The binder covered a largely helical surface of an IS1595 family transposase from Bacteroidota, where nonpolar side chains lay among polar and charged ones, and extended onto the target's C-terminal loop. It was a helical minibinder of 71 residues.

Target sequence: MFQGISASEFRRRFETDHDCRHFLHQSKWGTGYKCRRCGHGQFWKGRTALHARCKNCDYDESVTAYTIFHKSHMRLVKAFAITYQLTRVEEVSALQLAGLFRINFQSALLMKKKVIGVYELASGRKICGPKIRPLKIVV

Starting binder sequence: DEFMDINIAFEENPEIQALIKELLEKGILSEHELRILSLQTAAKYIKEYSPQEIAEIYIKILKAYLEENNQ

Predicted starting complex, target first:
Amino acid sequence: MFQGISASEFRRRFETDHDCRHFLHQSKWGTGYKCRRCGHGQFWKGRTALHARCKNCDYDESVTAYTIFHKSHMRLVKAFAITYQLTRVEEVSALQLAGLFRINFQSALLMKKKVIGVYELASGRKICGPKIRPLKIVV
Amino acid sequence: DEFMDINIAFEENPEIQALIKELLEKGILSEHELRILSLQTAAKYIKEYSPQEIAEIYIKILKAYLEENNQ
């Protein structure tokens, strides 16, 4: 999802929740729209400018629907940042994520499960690779 | 976001980037191992230190890896 993006490039691209929503809009529908209810190929702007409302059946889809960000309790910018770090170091623990991003453990665990699940579906393999082993820190 | 600030501080630090390049060229640490090490360093110190201070700690850690593996 964010492969090869530097931390400063990531921050420039995803400064606001609107930036994140715009990215999801383009990612979901930039190459073509298909209504999830009826299969129609065209949409109006829906409840907001970034919703897609089907021209045929009026089903109104948000940009976060059918993504790992659906009904997230955290700000979308933070959810994107967590996802970015998981794509770089998939082995990071939920406890480490909680401390690094100052979120509760259950939120970190849920977010990690969602991201890893997408990665496993995309790769066709289960992530059972090496666990994070502490590297020596001299200080 | 403090952790993103730390990542950017590492990216923008020329000494860190030079040390990373040398560690990679010498095969002492892989790119993935360096990502793990940076994350571990941030996780250990994020509550006590600023991003710039953590960058200096990371420099010391990277130098220690070079010295230990320089024979």

On binder helix 1, F3 and M4 lay against a patch that included target F10, Y84, L100 and F101, while E11 hydrogen-bonded to target A7 and S8. Helix 3 set L39 against target V89, V92 and L100, and helix 4 followed the target's tail. All structures and effects on binding described here were computed, not measured in a laboratory.

## Step 1: D1L, N7W, L37A, K47R

In the presence of D1L, N7W, L37A and K47R, predicted binding was diminished, and the starting design remained the running best. L1 reached target V77, K78 and A81, and W7 rested on target A7 and R88 while hydrogen-bonding to target Q85. However, A37 gave up most of the contact with target L135, and R47 put a positive charge near target R102. These costs may have outweighed the new packing.

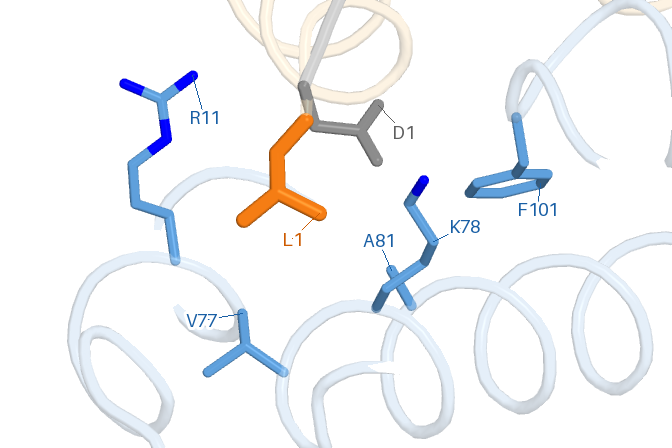
Binder D1L near target V77, K78 and A81, with the old side chain gray, the new one orange and target residues blue. Dashes in these pictures mark polar contacts in a single prediction; some don't hold up in repeat predictions, and the text doesn't count them.

## Step 2: Q40W, I57Y, I61K

With Q40W, I57Y and I61K, binding was expected to be poorer, and the mutations were dropped. Q40 had hydrogen-bonded to the backbone of target R133 and L135, whereas W40 only grazed target Q96. Both isoleucines had lain against the target's tail, and neither replacement kept a steady contact. A looser hold on that loop was the probable cause.

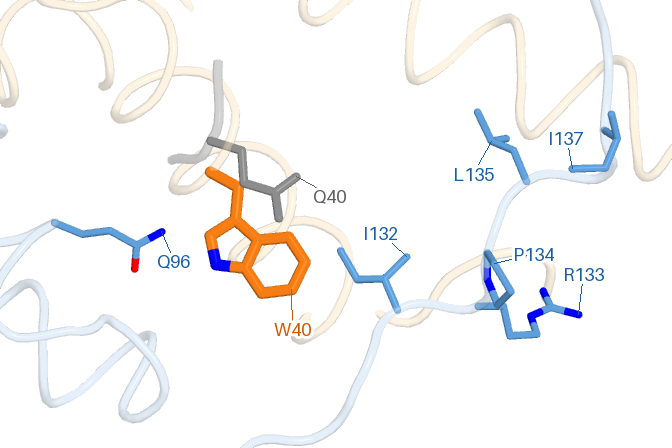
Binder Q40W with target Q96, R133 and L135.

## Step 3: D1Q, E2Q, I36M, L39S

Against the running best, D1Q, E2Q, I36M and L39S were predicted to give a far poorer binder and were discarded. S39 exchanged leucine's packing on target V89, V92 and L100 for a hydrogen bond to target Q85. Q2 replaced a salt bridge to target R102 with a hydrogen bond, M36 shifted toward target V89 and E91, and Q1 stayed peripheral. Leaving the nonpolar patch uncovered at binder position 39 seemed the likeliest cost.

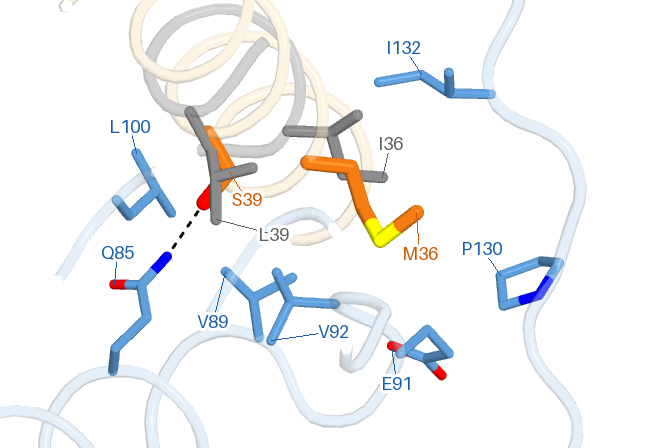
Binder L39S and I36M with target Q85, V89, V92, L100 and I132.

## Step 4: M4F, H32K, A42I, I54A

Compared with the running best, the binder carrying M4F, H32K, A42I and I54A showed a loss of computed affinity and was set aside. F4 met the same target residues as methionine, K32 formed a salt bridge with target E91 in place of histidine's hydrogen bond and packing, and the other sites had little or no contact. Binder L39 lost touch with target L100, but the contacts offered no clear explanation.

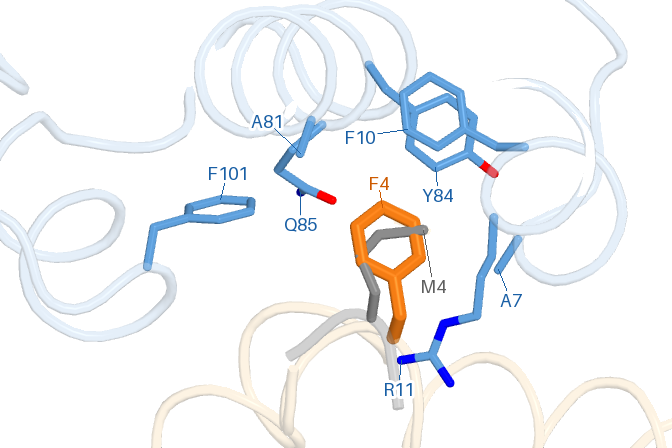
Binder M4F among target A7, F10, A81 and Y84.

## Step 5: N7L

In the presence of N7L, predicted binding was enhanced, and this design became the running best. Asparagine had only brushed target A7 and Q85, while leucine settled against target A7 and R88. As the sole mutation, it could be credited with the gain. Arginine has a hydrocarbon stretch beneath its charged tip, which together with the alanine probably offered leucine a nonpolar seat.

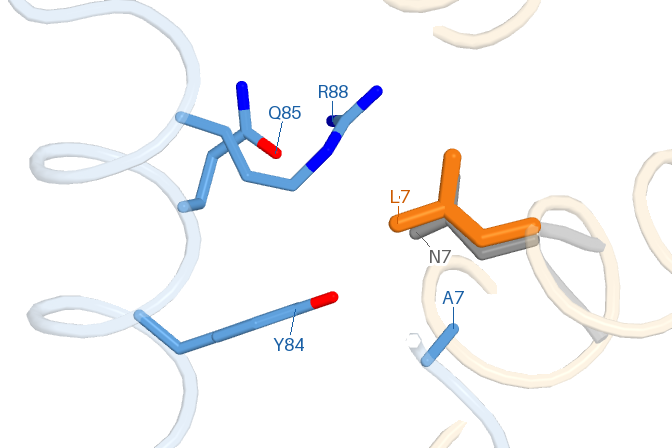
Binder N7L with target A7, Q85 and R88.

## Step 6: L7M, I8V, L29D

With L7M, I8V and L29D, binding was expected to be poorer, so none was kept. M7 lost leucine's contact with target R88 and scarcely reached target A7. The shorter V8 retained target A7 but not S8 or R11. D29 traded packing on target I132 for a salt bridge to target R133, which apparently did not repay the lost packing.

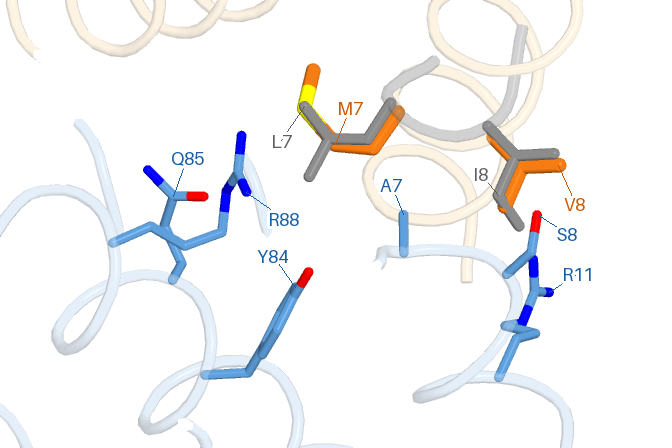
Binder I8V and L7M with target A7, S8, R11 and R88.

## Step 7: I8M, L37F, L39V, I61V

Against the running best, I8M, L37F, L39V and I61V were predicted to leave binding about the same and were not adopted. M8 preserved isoleucine's contacts, and F37 lay on target I132, as L37 did in the running best. V39 still covered target V89 and V92, though not Q85 or L100, and V61 met target L135 instead of V139. These sites seemed to tolerate exchanges among nonpolar side chains.

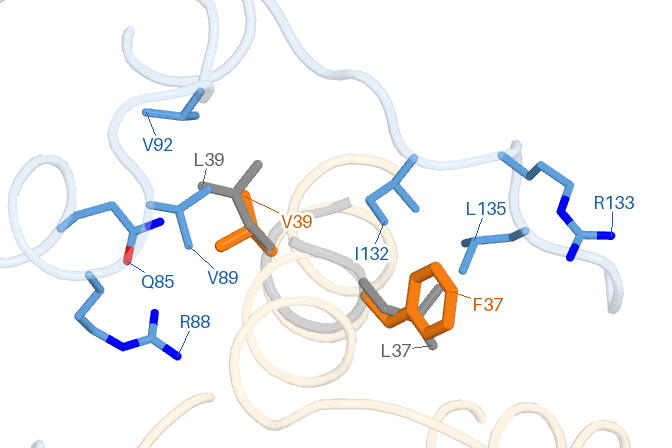
Binder L39V and L37F with target V89, V92 and I132.

## Step 8: F3L, L7D, A64D

The binder carrying F3L, L7D and A64D showed lower modelled affinity than the running best and was dropped. L3 kept phenylalanine's partners, but D64 lost alanine's contact with target L135. D7 replaced leucine's packing with a hydrogen bond to target Q85 and a salt bridge to target R88. A carboxylate must shed water to enter an interface, and the new bonds may not have covered that cost.

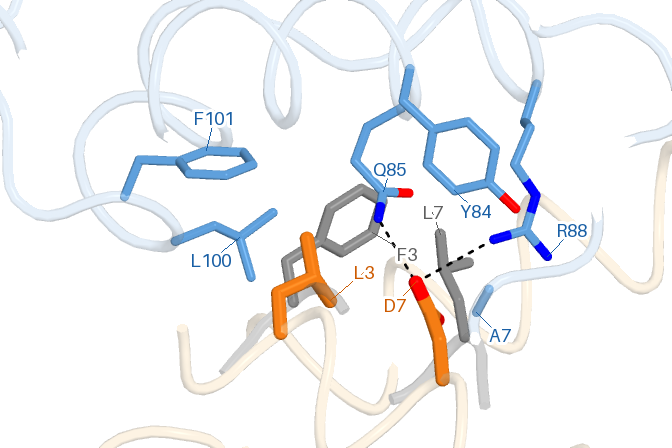
Binder F3L and L7D with target Q85, R88, L100 and F101.

## Step 9: M4S, H32L, L39S

In the presence of M4S, H32L and L39S, predicted binding was greatly diminished, and the running best stood. The variant could not be placed reliably on the target, so its contacts were unknown. M4 had rested on target A7, F10 and Y84, H32 had hydrogen-bonded to target E91, and L39 had covered the patch around target V89. Stripping nonpolar anchors from both helices plausibly left too little to seat the binder.

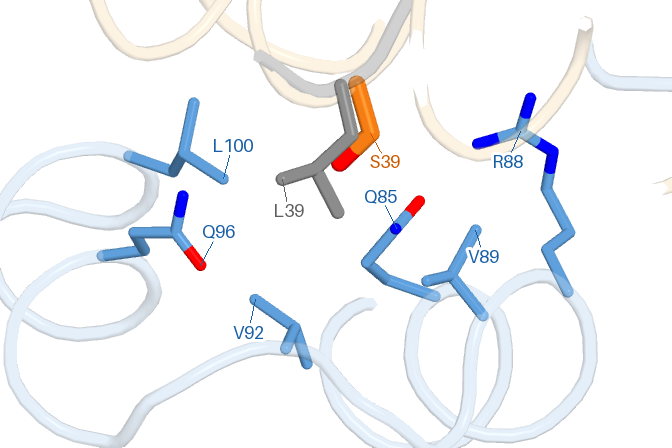
Binder L39S, overlaid on the earlier design's pose, with target V89, V92 and L100.

## Step 10: H32N, L39N, Y65W

With H32N, L39N and Y65W, binding was expected to be far poorer, and the set was discarded. N32 lost the hydrogen bond to target E91, and W65 lost the one to the backbone of target R133. N39 bonded to target Q85 and R88 but abandoned the nonpolar patch. Asparagine is close to leucine in size, which suggested that polarity mattered here, although the other losses could have contributed.

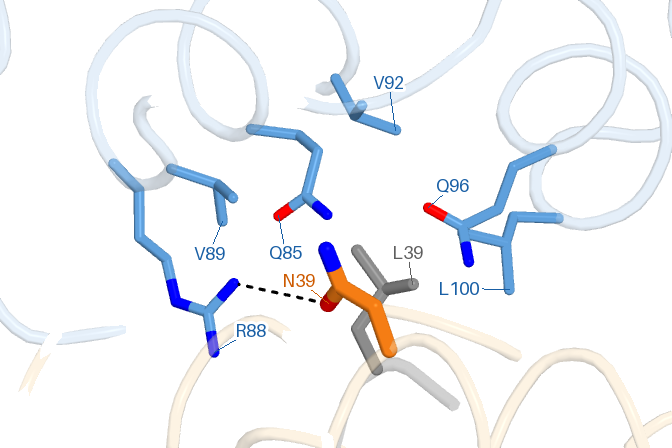
Binder L39N with target Q85, R88, V89 and V92.

## Step 11: L7W, H32M, A43Q, E68Q

Against the running best, L7W, H32M, A43Q and E68Q were predicted to give a much poorer binder and were not retained. W7 kept leucine's partners and added a hydrogen bond to target Q85. M32 lost target E91, Q43 engaged target Q96 where alanine had met L100, and Q68 remained marginal. The lost contacts or tryptophan's bulk might have been responsible, but their effects could not be separated.

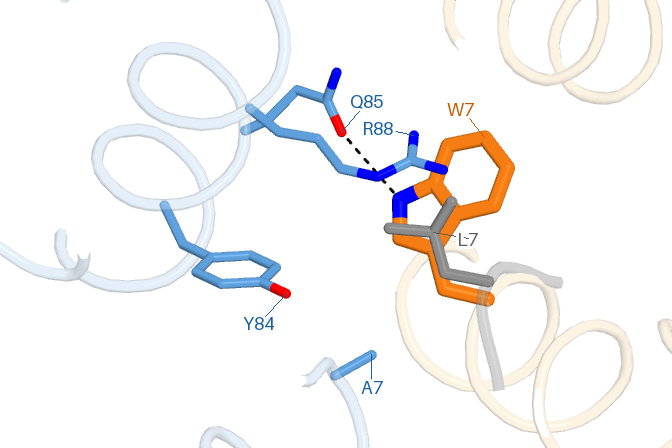
Binder L7W with target A7, Q85 and R88.

## Step 12: E2N, L7A, E68Q

Compared with the running best, the binder carrying E2N, L7A and E68Q showed a loss of predicted affinity and was set aside. Alanine at binder position 7 no longer reached target R88 and only skimmed target A7. N2 touched target R102 without the former salt bridge, and Q68 had no steady contact. Reduced packing at position 7 was again a reasonable suspect.

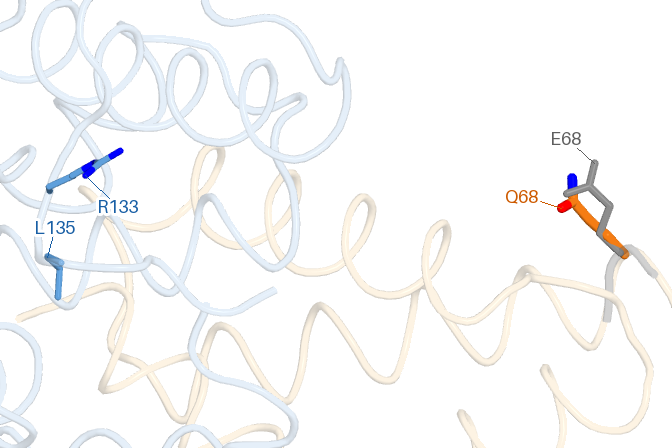
Binder E68Q with target R133 and L135.

## Step 13: S38Q, I61V, N69A

In the presence of S38Q, I61V and N69A, modelled binding was enhanced, and all three joined N7L in the running best. Q38 hydrogen-bonded to target R88 as serine had, V61 lay against target I137 instead of V139, and A69 gave up a faint contact with target R133. These modest changes did not explain the gain.

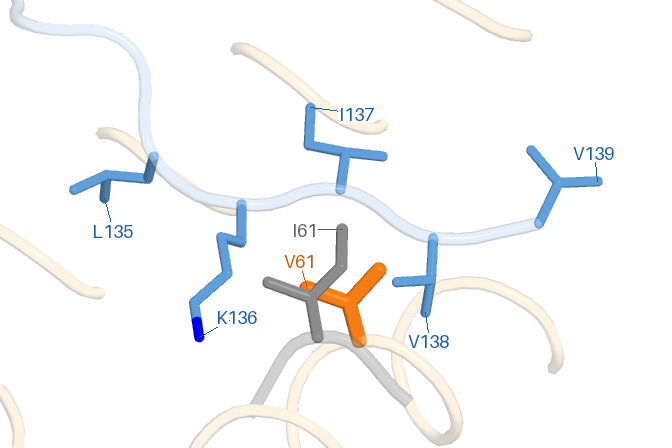
Binder I61V with target I137 and V139.

## Step 14: E2I, F3Y, I57L, Y58F

With E2I, F3Y, I57L and Y58F, binding was expected to be better, and all four were carried forward. Y3 kept the ring's packing on target Q85, L100 and F101 and added a hydrogen bond to that glutamine. I2 surrendered the salt bridge to target R102, L57 just reached target V139, and F58 made no steady contact. Adding a polar bond without sacrificing packing may have helped, though F3Y was not tested alone.

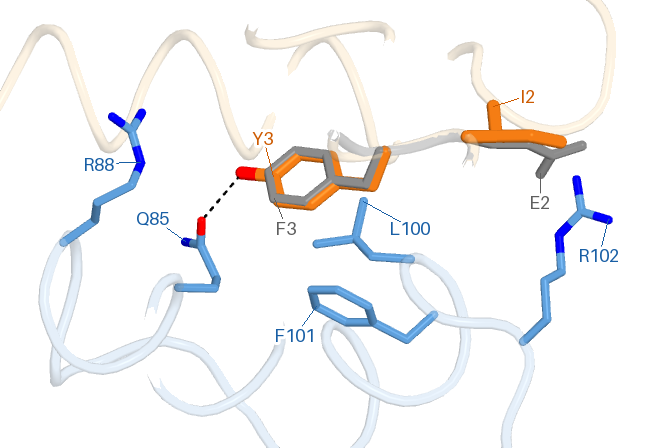
Binder F3Y and E2I with target Q85, L100, F101 and R102.

## Step 15: L7A

Against the running best, L7A was predicted to give a far poorer binder, so leucine stayed. The remaining methyl group hardly met target A7 and missed target R88, and binder Q38 also lost its hydrogen bond to that arginine. This lone mutation isolated the importance of L7, which perhaps both filled space and held target R88 in position.

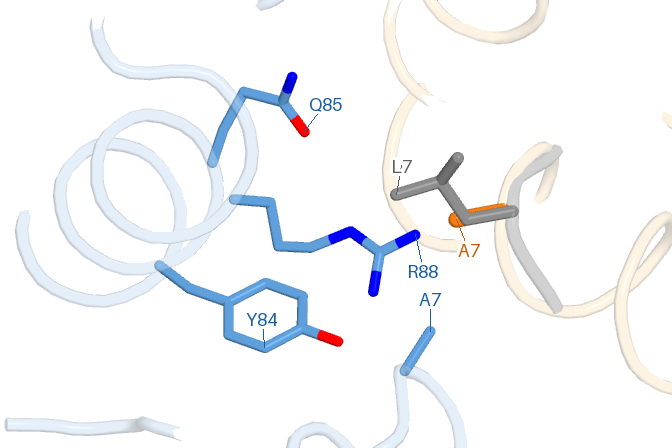
Binder L7A with target A7, Y84, Q85 and R88.

## Step 16: E11N, H32Y, Y45M

Relative to the running best, the binder carrying E11N, H32Y and Y45M showed a large loss of computed affinity and was dropped. N11 kept a hydrogen bond to target S8 but lost glutamate's bonds to the backbone of target A7 and S8. These residues begin a helix, where exposed amide groups generally welcome a carboxylate. Y32 stayed on target V89 but lost the bond to target E91, while M45 still met target V139. The missing hydrogen bonds, along with reduced packing by binder L39, probably contributed.

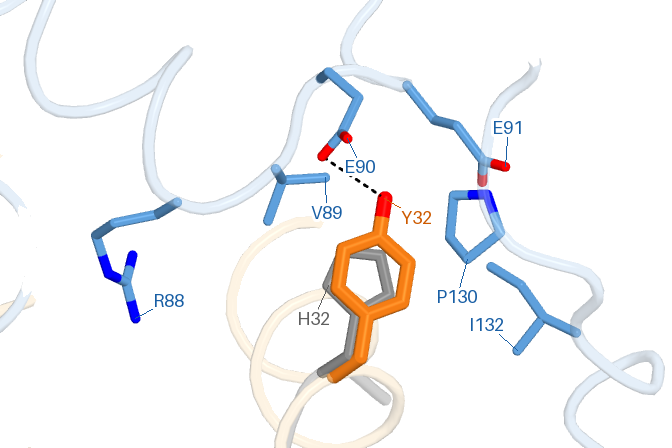
Binder H32Y with target V89 and E91.

## What the target wanted

The best design overall came from step 14. It carried E2I, F3Y, N7L, S38Q, I57L, Y58F, I61V and N69A, and was predicted to bind far better than the starting design, with a confidently modelled interface.

Final binder sequence: DIYMDILIAFEENPEIQALIKELLEKGILSEHELRILQLQTAAKYIKEYSPQEIAELFIKVLKAYLEEANQ

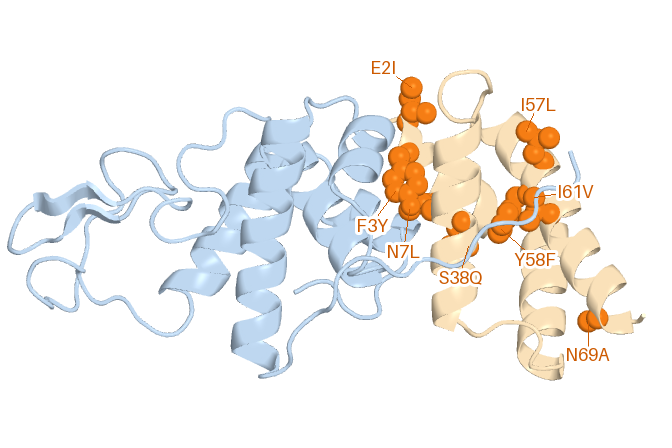
The whole final complex, with the target pale blue, the binder pale orange and side chains that differ from the start as orange spheres.

The predictions favored a nonpolar core on binder helices 1 and 3. The firmest evidence was for leucine at position 7, against target A7 and R88. Position 39 suited leucine, or apparently valine, over target V89 and V92. With less direct support, the predictions also favored tyrosine at 3, methionine at 4 and a nonpolar side chain larger than valine at 8. Around this core, the best design kept binder E11 at the start of the target helix, H32 bonded to target E91, Q38 bonded to target R88, and Q40 against the target's tail. The salt bridge from binder position 2 appeared dispensable.

The predictions disfavored alanine at binder position 7, and variants with aspartate, methionine or tryptophan there also fared worse, though always alongside other mutations. With the same caveat, they argued against serine or asparagine at 39, replacing E11 or H32, and placing charges at 61 or 64. In this core, a new hydrogen bond or salt bridge appeared to be a poor exchange for nonpolar packing.